# Side-chain requirements of a nanobody against a Zymomonas monooxygenase

The target was the antibiotic biosynthesis monooxygenase from Zymomonas.

Target sequence: MPNKKEYKTVVAVIHALPQYDDEVEKGLSDLAIQVRAEPGNVTFMPYRNVSESHSYIVYEIYQNETAFLQHVNAHYTRAFNKMLETAAKGGKSQVLEVSDIL

Starting nanobody sequence: EVQLVESGGGLVQPGGSLTLSCAASGFTFSLFQMAWYRQAPGKKRELVAGITSRDRTYYMDSVKGRFTISRDNAKNSVYLQMNSLRAEDTAVYYCAATEERLWIQRMYWGQGTLVTVSS

The predicted pose of the binder on its target:
């Protein structure tokens, strides 16, 4: 029986500190354009959470675990995560691996 | 059928200017991210500039302040204004389109236009 496509799907949540909100938003916009150039990225879509100020949610799909690790190790991803150490509550994004229920 | 047709490449002296154009058809242009990539001989293709469907722009560091990406949704076209050109800008430039709102974001490519910066 053929397996379902083994996409790596994650949801990232970022709570920007208020004084860094614009920097996080710009950083996510820049990151999206660069991540979408990755051969292994299937989807990268950042959202603002309209119910909570300074809150961002990113929906991400990668071809497989290897593609996700390549994304994590990319210089622009590392640079973005470094910026979050100062700019985000908790100093990082919260990453949830998810799977569909349908 | 999705089509991306680049134009405007050519030979130009260092310090000169060039405008690249990409005419798009076969999709709802206003819903797509557009980008310019380039590939020099023996080098990997690299992202030069991008513009999202909401007009958010990105530039690689080496072209910031010299290049400007823009889009005209009424003409289904994206442009790259290249100023203060340098020899290292010599490459084949490709237009690319990414569908932002799909579960799987498809990327489409043009055939490229050559830019040569030489004395």
């Amino acid at each position: 029986m053929p397996n379902k496509k083994e996409y790596k799907t994650v949801v990232a949540v970022i709570h920007a500190l208020p004084q860094y909100d614009d920097e996080v938003e710009k950083g996510l916009s820049d990151l999206a354009i660069q991540v979408r150039a990755e051969p292994g990225n299937v989807t990268f879509m950042p959202y603002r959470n309209v119910s909570e100020s300074h809150s961002y949610i990113v929906y991400e799909i990668y071809q497989n675990e290897t593609a996700f690790l390549q994304h994590v190790n990319a210089h622009y991803t590392r640079a973005f995560n470094k910026m979050l150490e100062t700019a985000a509550k908790g100093g990082k994004s919260q990453v949830l691996e998810v799977s569909d229920i349908l | 059928e999705v089509q991306l047709v680049e134009s405007g490449g050519g030979l130009v002296q260092p310090g000169g200017s060039l405008t690249l154009s990409c005419a798009a058809s076969g999709f709802t242009f206003s819903l797509f991210q557009m980008a310019w990539y380039r590939q020099a001989p023996g080098k990997k293709r690299e992202l030069v500039a991008g513009i999202t469907s909401r007009d958010r722009t990105y530039y690689m560091d080496s072209v910031k302040g010299r290049f400007t990406i823009s889009r005209d949704n009424a003409k289904n076209s994206v442009y790259l204004q290249m100023n203060s050109l340098r020899a290292e800008d010599t490459a084949v430039y490709y237009c690319a389109a990414t569908e932002e709102r799909l579960w799987i974001q498809r990327m489409y490519w043009g055939q490229g236009t050559l830019v040569t910066v030489s004395s």

Nothing was measured in a laboratory: every structure and every outcome was a computed prediction.

## CDR2 and CDR3 at the target helix

The first mutant combined R56Y and E100L. In CDR2, R56 had formed a salt bridge with target E25 and rested against S29, near the like-charged target R48. In CDR3, E100 had lain against target R36 in another salt bridge. I judged the pair a heavy loser for predicted binding. No reliable complex emerged, plausibly because neither replacement could pair with a charge, although their separate costs were unknown.

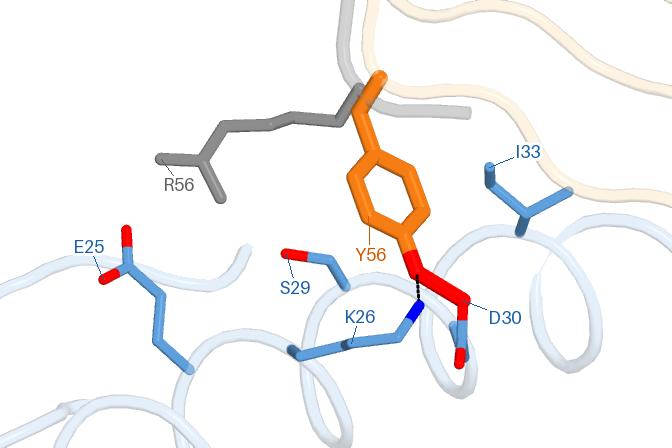
R56Y beside target E25, K26 and S29, with the old side chain in gray, the new one in orange and target residues in blue. Here and below, any dashes link polar atoms that lie close in one sampled model; the text counts only contacts that most of the models share.

Y58A shortened a CDR2 tyrosine that had contacted target D30, I33 and Q34 and hydrogen-bonded to Q34. Predicted affinity increased relative to the starting design, and this mutant became the running best. A58 still touched D30 and I33, and framework L47 gained contact with target A37, while binder T57 lost its backbone hydrogen bond to target K26. The smaller side chain may have let the binder settle more comfortably against the helix.

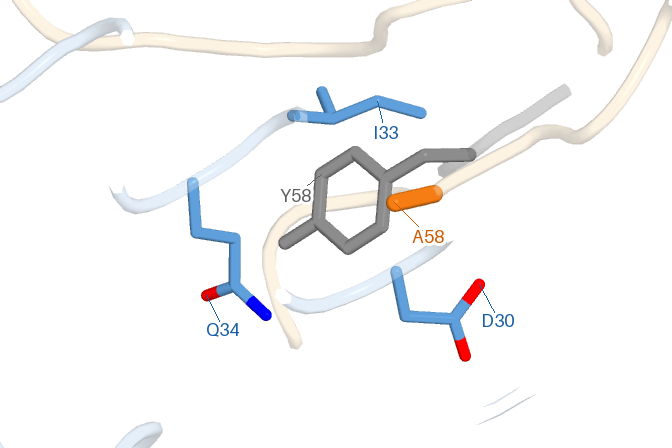
Y58A beside target D30, I33 and Q34.

## CDR3 at the target strands and the residues facing I33

W103Q changed a CDR3 tryptophan that had leaned on target Y59 and I61 and made a backbone hydrogen bond to T43. The mutation left the predicted stability of the complex about unchanged and was not carried forward. Q103 kept the backbone bond and the contact with Y59, to which it also hydrogen-bonded. That polar interaction perhaps offset the lost contact with I61.

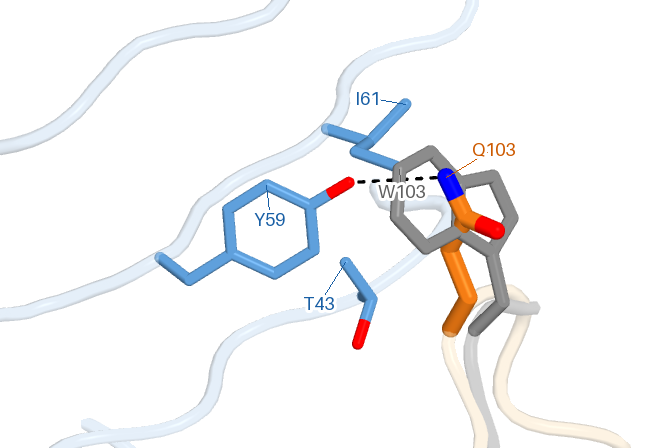
W103Q with target T43, Y59 and I61.

G50Q added a side chain to a CDR2 glycine that had only grazed target I33. With it introduced, the modelled affinity fell sharply. The binder could no longer be placed with confidence, suggesting that there was too little room for glutamine between this position and the helix.

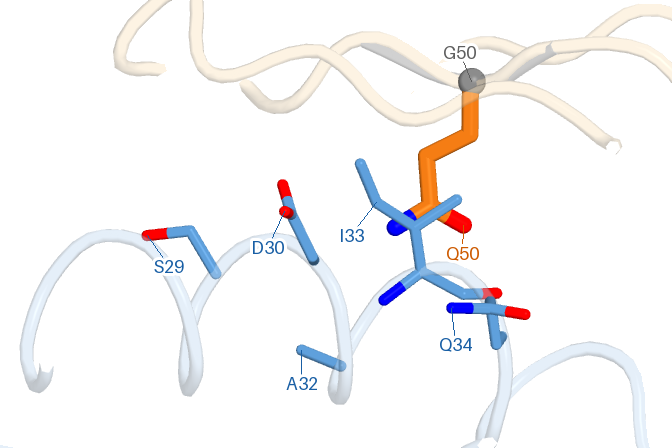
G50Q laid onto the earlier design's pose, near target D30, I33 and Q34.

Q33E and W103L were tried together. In CDR1, Q33 had touched target I33 and hydrogen-bonded to R36, while binder W103 had engaged target T43, Y59 and I61. The mutant was predicted to lose much of its affinity. It gave no dependable structure, so neither the added charge nor the smaller hydrophobic side chain could be singled out.

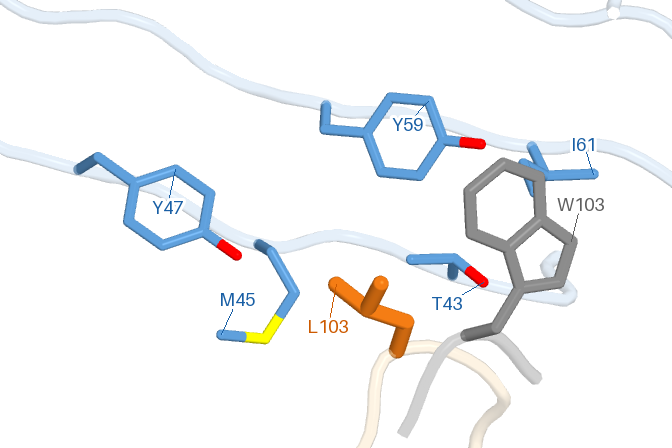
W103L among target T43, M45, Y59 and I61.

The next mutant paired G50Y with L102V in CDR3, at positions that had lightly brushed target I33 and T43, respectively. I counted it a loser for predicted binding by a wide margin. No convincing bound arrangement was found. Crowding at position 50 would agree with the G50Q result, although L102V may also have contributed.

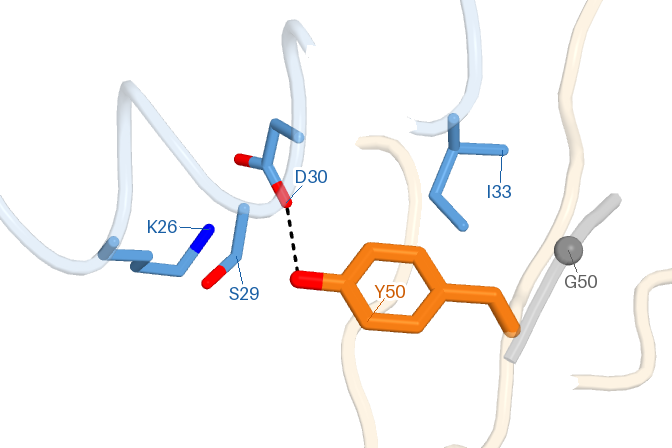
G50Y near target K26, S29, D30 and I33.

## The partners of target R36 and binder position 103

T57G removed a CDR2 side chain at the fringe of target K26, D30 and I33, and the accompanying E100D shortened the acid paired with target R36. Computed affinity decreased relative to the running best. G57 only skimmed I33, while D100 retained the salt bridge and touched target M45. Aspartate no longer lay along R36, and glycine may have loosened CDR2; either could explain the decline.

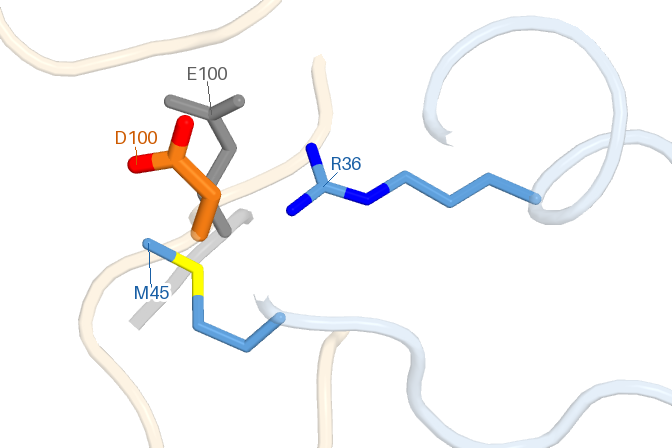
E100D with target R36 and M45.

Q33E was next combined with W103F, altering the amide bonded to target R36 and the ring resting on target Y59 and I61. The outcome was a strong predicted destabilization of the complex. No trustworthy pose remained. This mutant shared Q33E with the earlier Q33E and W103L pair, which cast suspicion on the glutamate without isolating it.

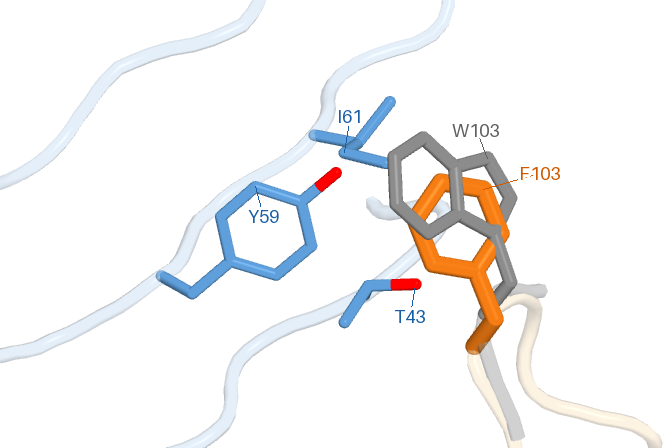
W103F beside target T43, Y59 and I61.

W103F was also paired with R54K, in CDR2. R54 had made no persistent target contact, whereas W103 had covered target Y59 and I61. With these mutations introduced, predicted affinity rose, and both joined Y58A in the running best. K54 likewise had no steady partner, and F103 kept the backbone bond to target T43 and the contact with Y59, but not I61. The contacts did not explain the gain, although the result pointed further to Q33E as the preceding mutant's liability.

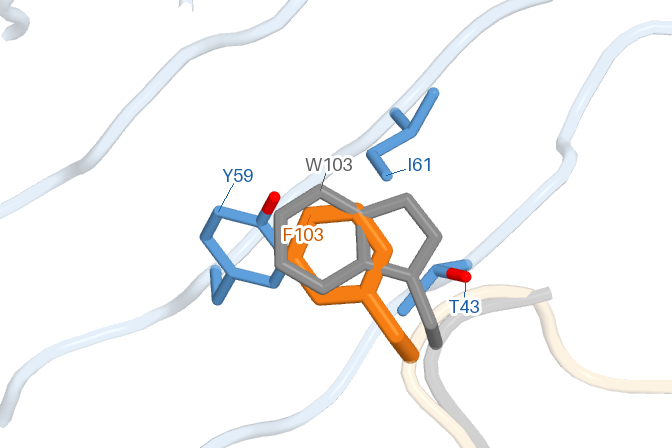
W103F with target T43, Y59 and I61.

F103G then removed the ring that had rested on target Y59. This mutant was expected to lose a great deal of affinity. G103 preserved the backbone bond to target T43, but the Y59 contact disappeared, as did a hydrogen bond from binder Q105 to target R36. Position 103 apparently needed a side chain to reach Y59, and glycine's flexibility may also have unsettled the loop.

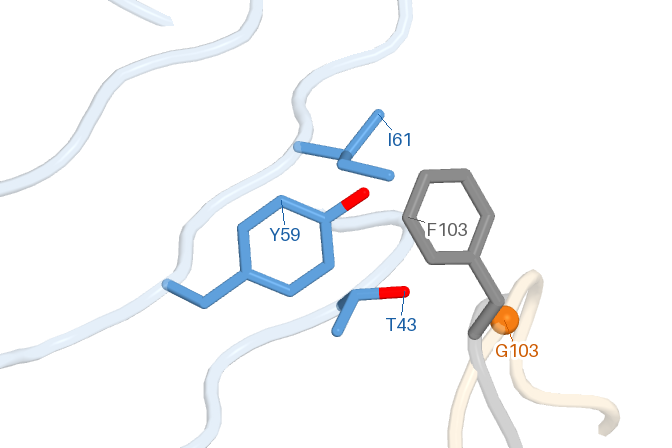
F103G near target T43, Y59 and I61.

## Binder Q105 and the surface along the target helix

T57N and Q105Y came together. T57 had been in marginal contact with target I33. Q105, in CDR3, had hydrogen-bonded to target R36 and the F44 backbone, lain against T43, and made backbone hydrogen bonds with V42 and T43. I rated the pair a severe loser for modelled binding. The complex could not be predicted reliably, possibly because tyrosine could not reproduce the bonds of glutamine's amide, though the effect of T57N was not separated.

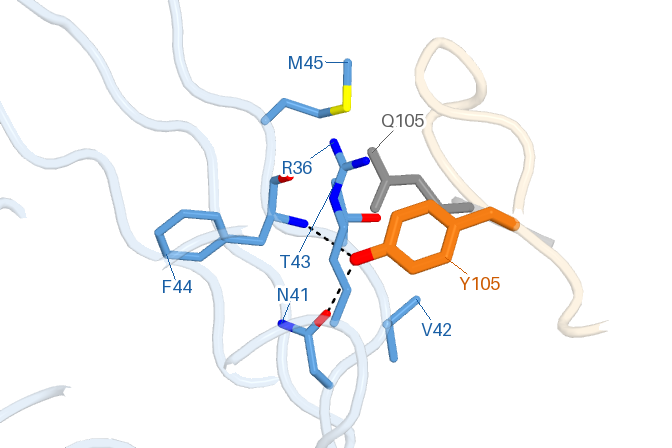
Q105Y among target R36, V42, T43 and F44.

A58I enlarged the alanine lying against target D30 and I33, while E100D shortened the partner of target R36. Predicted affinity decreased greatly relative to the running best. No well-defined complex formed in the model. Because an earlier mutant carrying E100D had kept its pose, the β-branched isoleucine may have added strain, but the backgrounds differed.

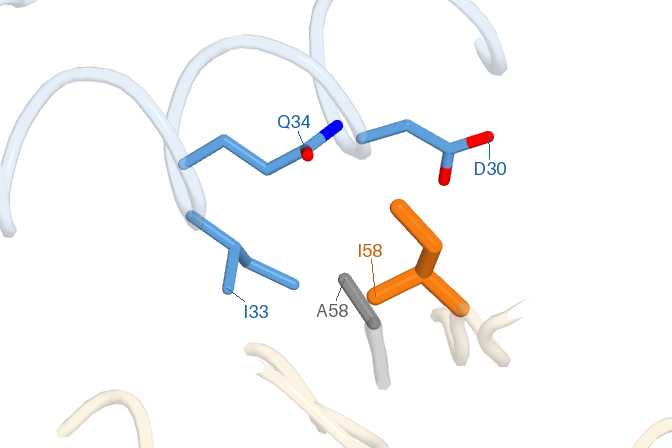
A58I beside target D30, I33 and Q34.

T52W replaced a CDR2 threonine that had sat against target I33. The mutation was predicted to destabilize the complex severely. The binder had no clear placement, most likely because the indole was too large for the space that threonine had occupied.

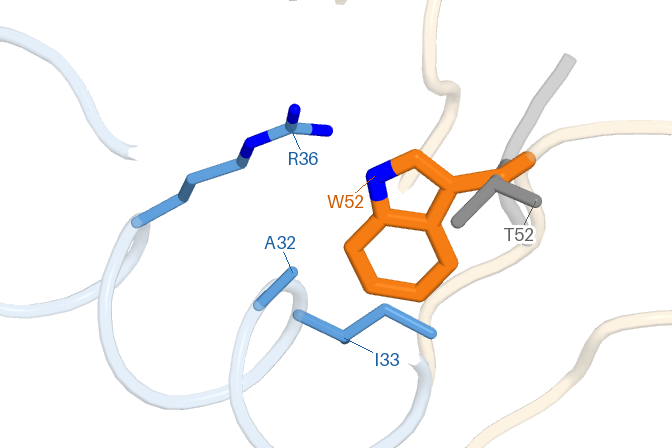
T52W laid onto the earlier design's pose, near target A32, I33 and R36.

Q33E was then tried with A58L. Binder Q33 had hydrogen-bonded to target R36, and A58 had touched target D30 and I33. With both introduced, the computed affinity fell. E33 formed a salt bridge with R36 and contacted I33, while L58 extended to target Q34. Binder R56, T57 and Q105 added contacts with target E25, K26 and R36, respectively, but binder I104 lost target Y7. These mostly richer contacts did not account for the decline. One possibility was the cost of burying another acid beside an arginine already paired with binder E100.

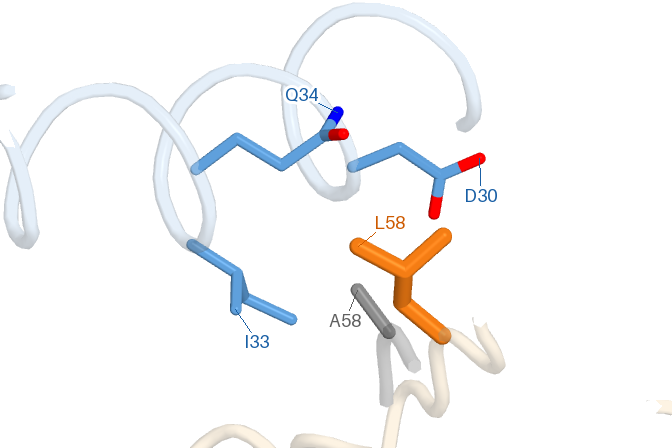
A58L with target D30, I33 and Q34.

T52V exchanged a hydroxyl for a methyl group beside target I33, and in the same mutant E100G removed the acid paired with target R36. The mutant was predicted to lose substantial affinity. V52 still touched I33, but G100 offered R36 only a backbone hydrogen bond. Binder D55 and T57 gained backbone bonds to the helix, A58 traded target D30 for Q34, and binder L47 and I104 lost target I33 and Y7, respectively. The missing salt bridge seemed the likelier cause, although neither mutation was tested alone.

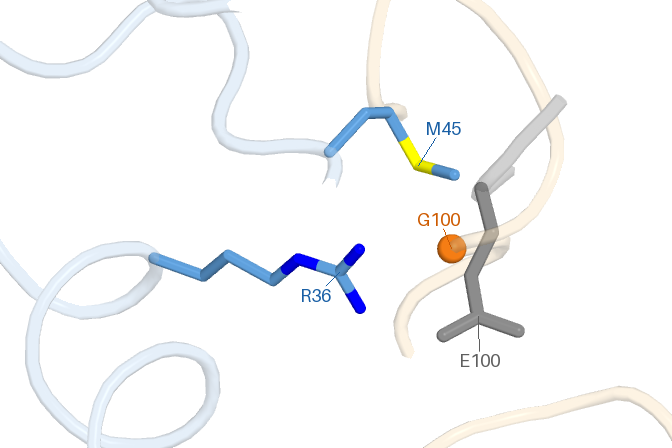
E100G beside target R36 and M45.

## CDR3 from target R36 to the strands

Q105Y was examined alone, replacing the glutamine that had linked target R36 with V42, T43 and F44. I called it a major loser for predicted binding. Again no credible pose appeared, showing that Q105Y was sufficient for this effect without T57N. A rigid aromatic ring probably fitted poorly where a slender amide could both donate and accept hydrogen bonds.

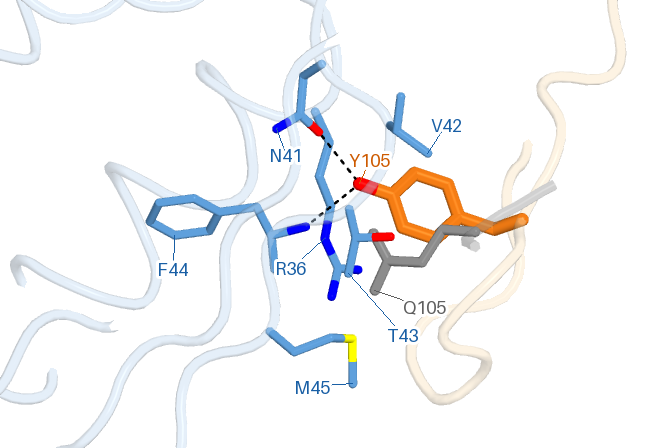
Q105Y near target R36, V42, T43 and F44.

E100W placed an indole where glutamate had lain along target R36 and paired with its charge. Modelled affinity decreased steeply relative to the running best. No secure binding geometry was found. Together with the mutants carrying leucine, aspartate or glycine here, this suggested that both the charge and the reach of glutamate mattered.

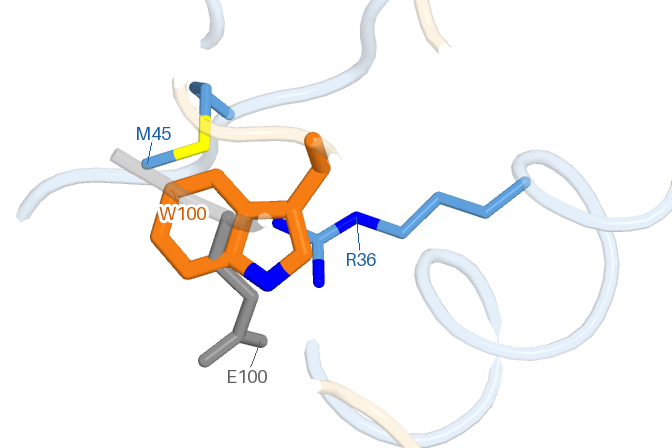
E100W with target R36 and M45.

F103L was combined with M107K, also in CDR3. F103 had contacted target Y59 and bonded through its backbone to T43, while M107 had scarcely reached target R36. The outcome was a predicted stabilization of the complex, and this mutant became the running best. L103 kept those interactions and added target I61, while K107 made only glancing contact with target R36 and N41. Leucine may have fitted the strand surface better, but its contribution could not be separated from that of M107K.

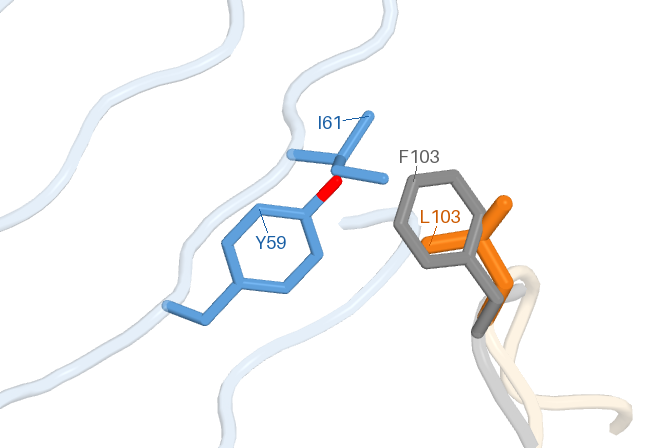
F103L beside target Y59 and I61.

## The whole interface

The best design overall carried R54K, Y58A, W103L and M107K. It ranked far above the starting design in predicted binding, and its interface was modelled with confidence.

Final nanobody sequence: EVQLVESGGGLVQPGGSLTLSCAASGFTFSLFQMAWYRQAPGKKRELVAGITSKDRTAYMDSVKGRFTISRDNAKNSVYLQMNSLRAEDTAVYYCAATEERLLIQRKYWGQGTLVTVSS

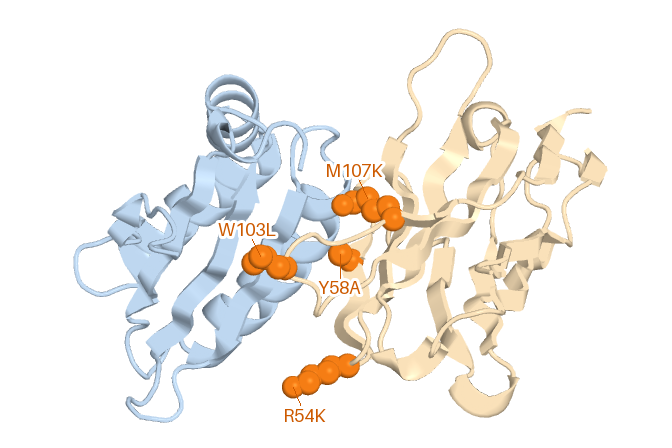
The final complex, with the target in pale blue, the binder in pale orange and side chains that differ from the start as orange spheres.

Along the target helix, the predictions favored a compact binder surface around target I33: glycine at 50, threonine at 52 and alanine at 58. Framework L47 and Y37 extended this surface to target A37, while binder R56 paired with target E25 and the T57 backbone bonded to K26. Target R36 was best served by glutamate at binder position 100 and neutral glutamines at 33 and 105, with Q105 also tying CDR3 to the target strand from V42 to F44.

At binder position 103, the predictions favored a side chain able to reach target Y59. Glutamine was tolerated, but the highest-ranked designs had leucine or phenylalanine, beside a hydrophobic I104 that met target Y7 and V42. The predictions argued against bulk at 50 or 52, glycine at 103 and tyrosine at 105. Largely on the evidence of paired mutations, they also disfavored an acid at 33 and the replacement of E100.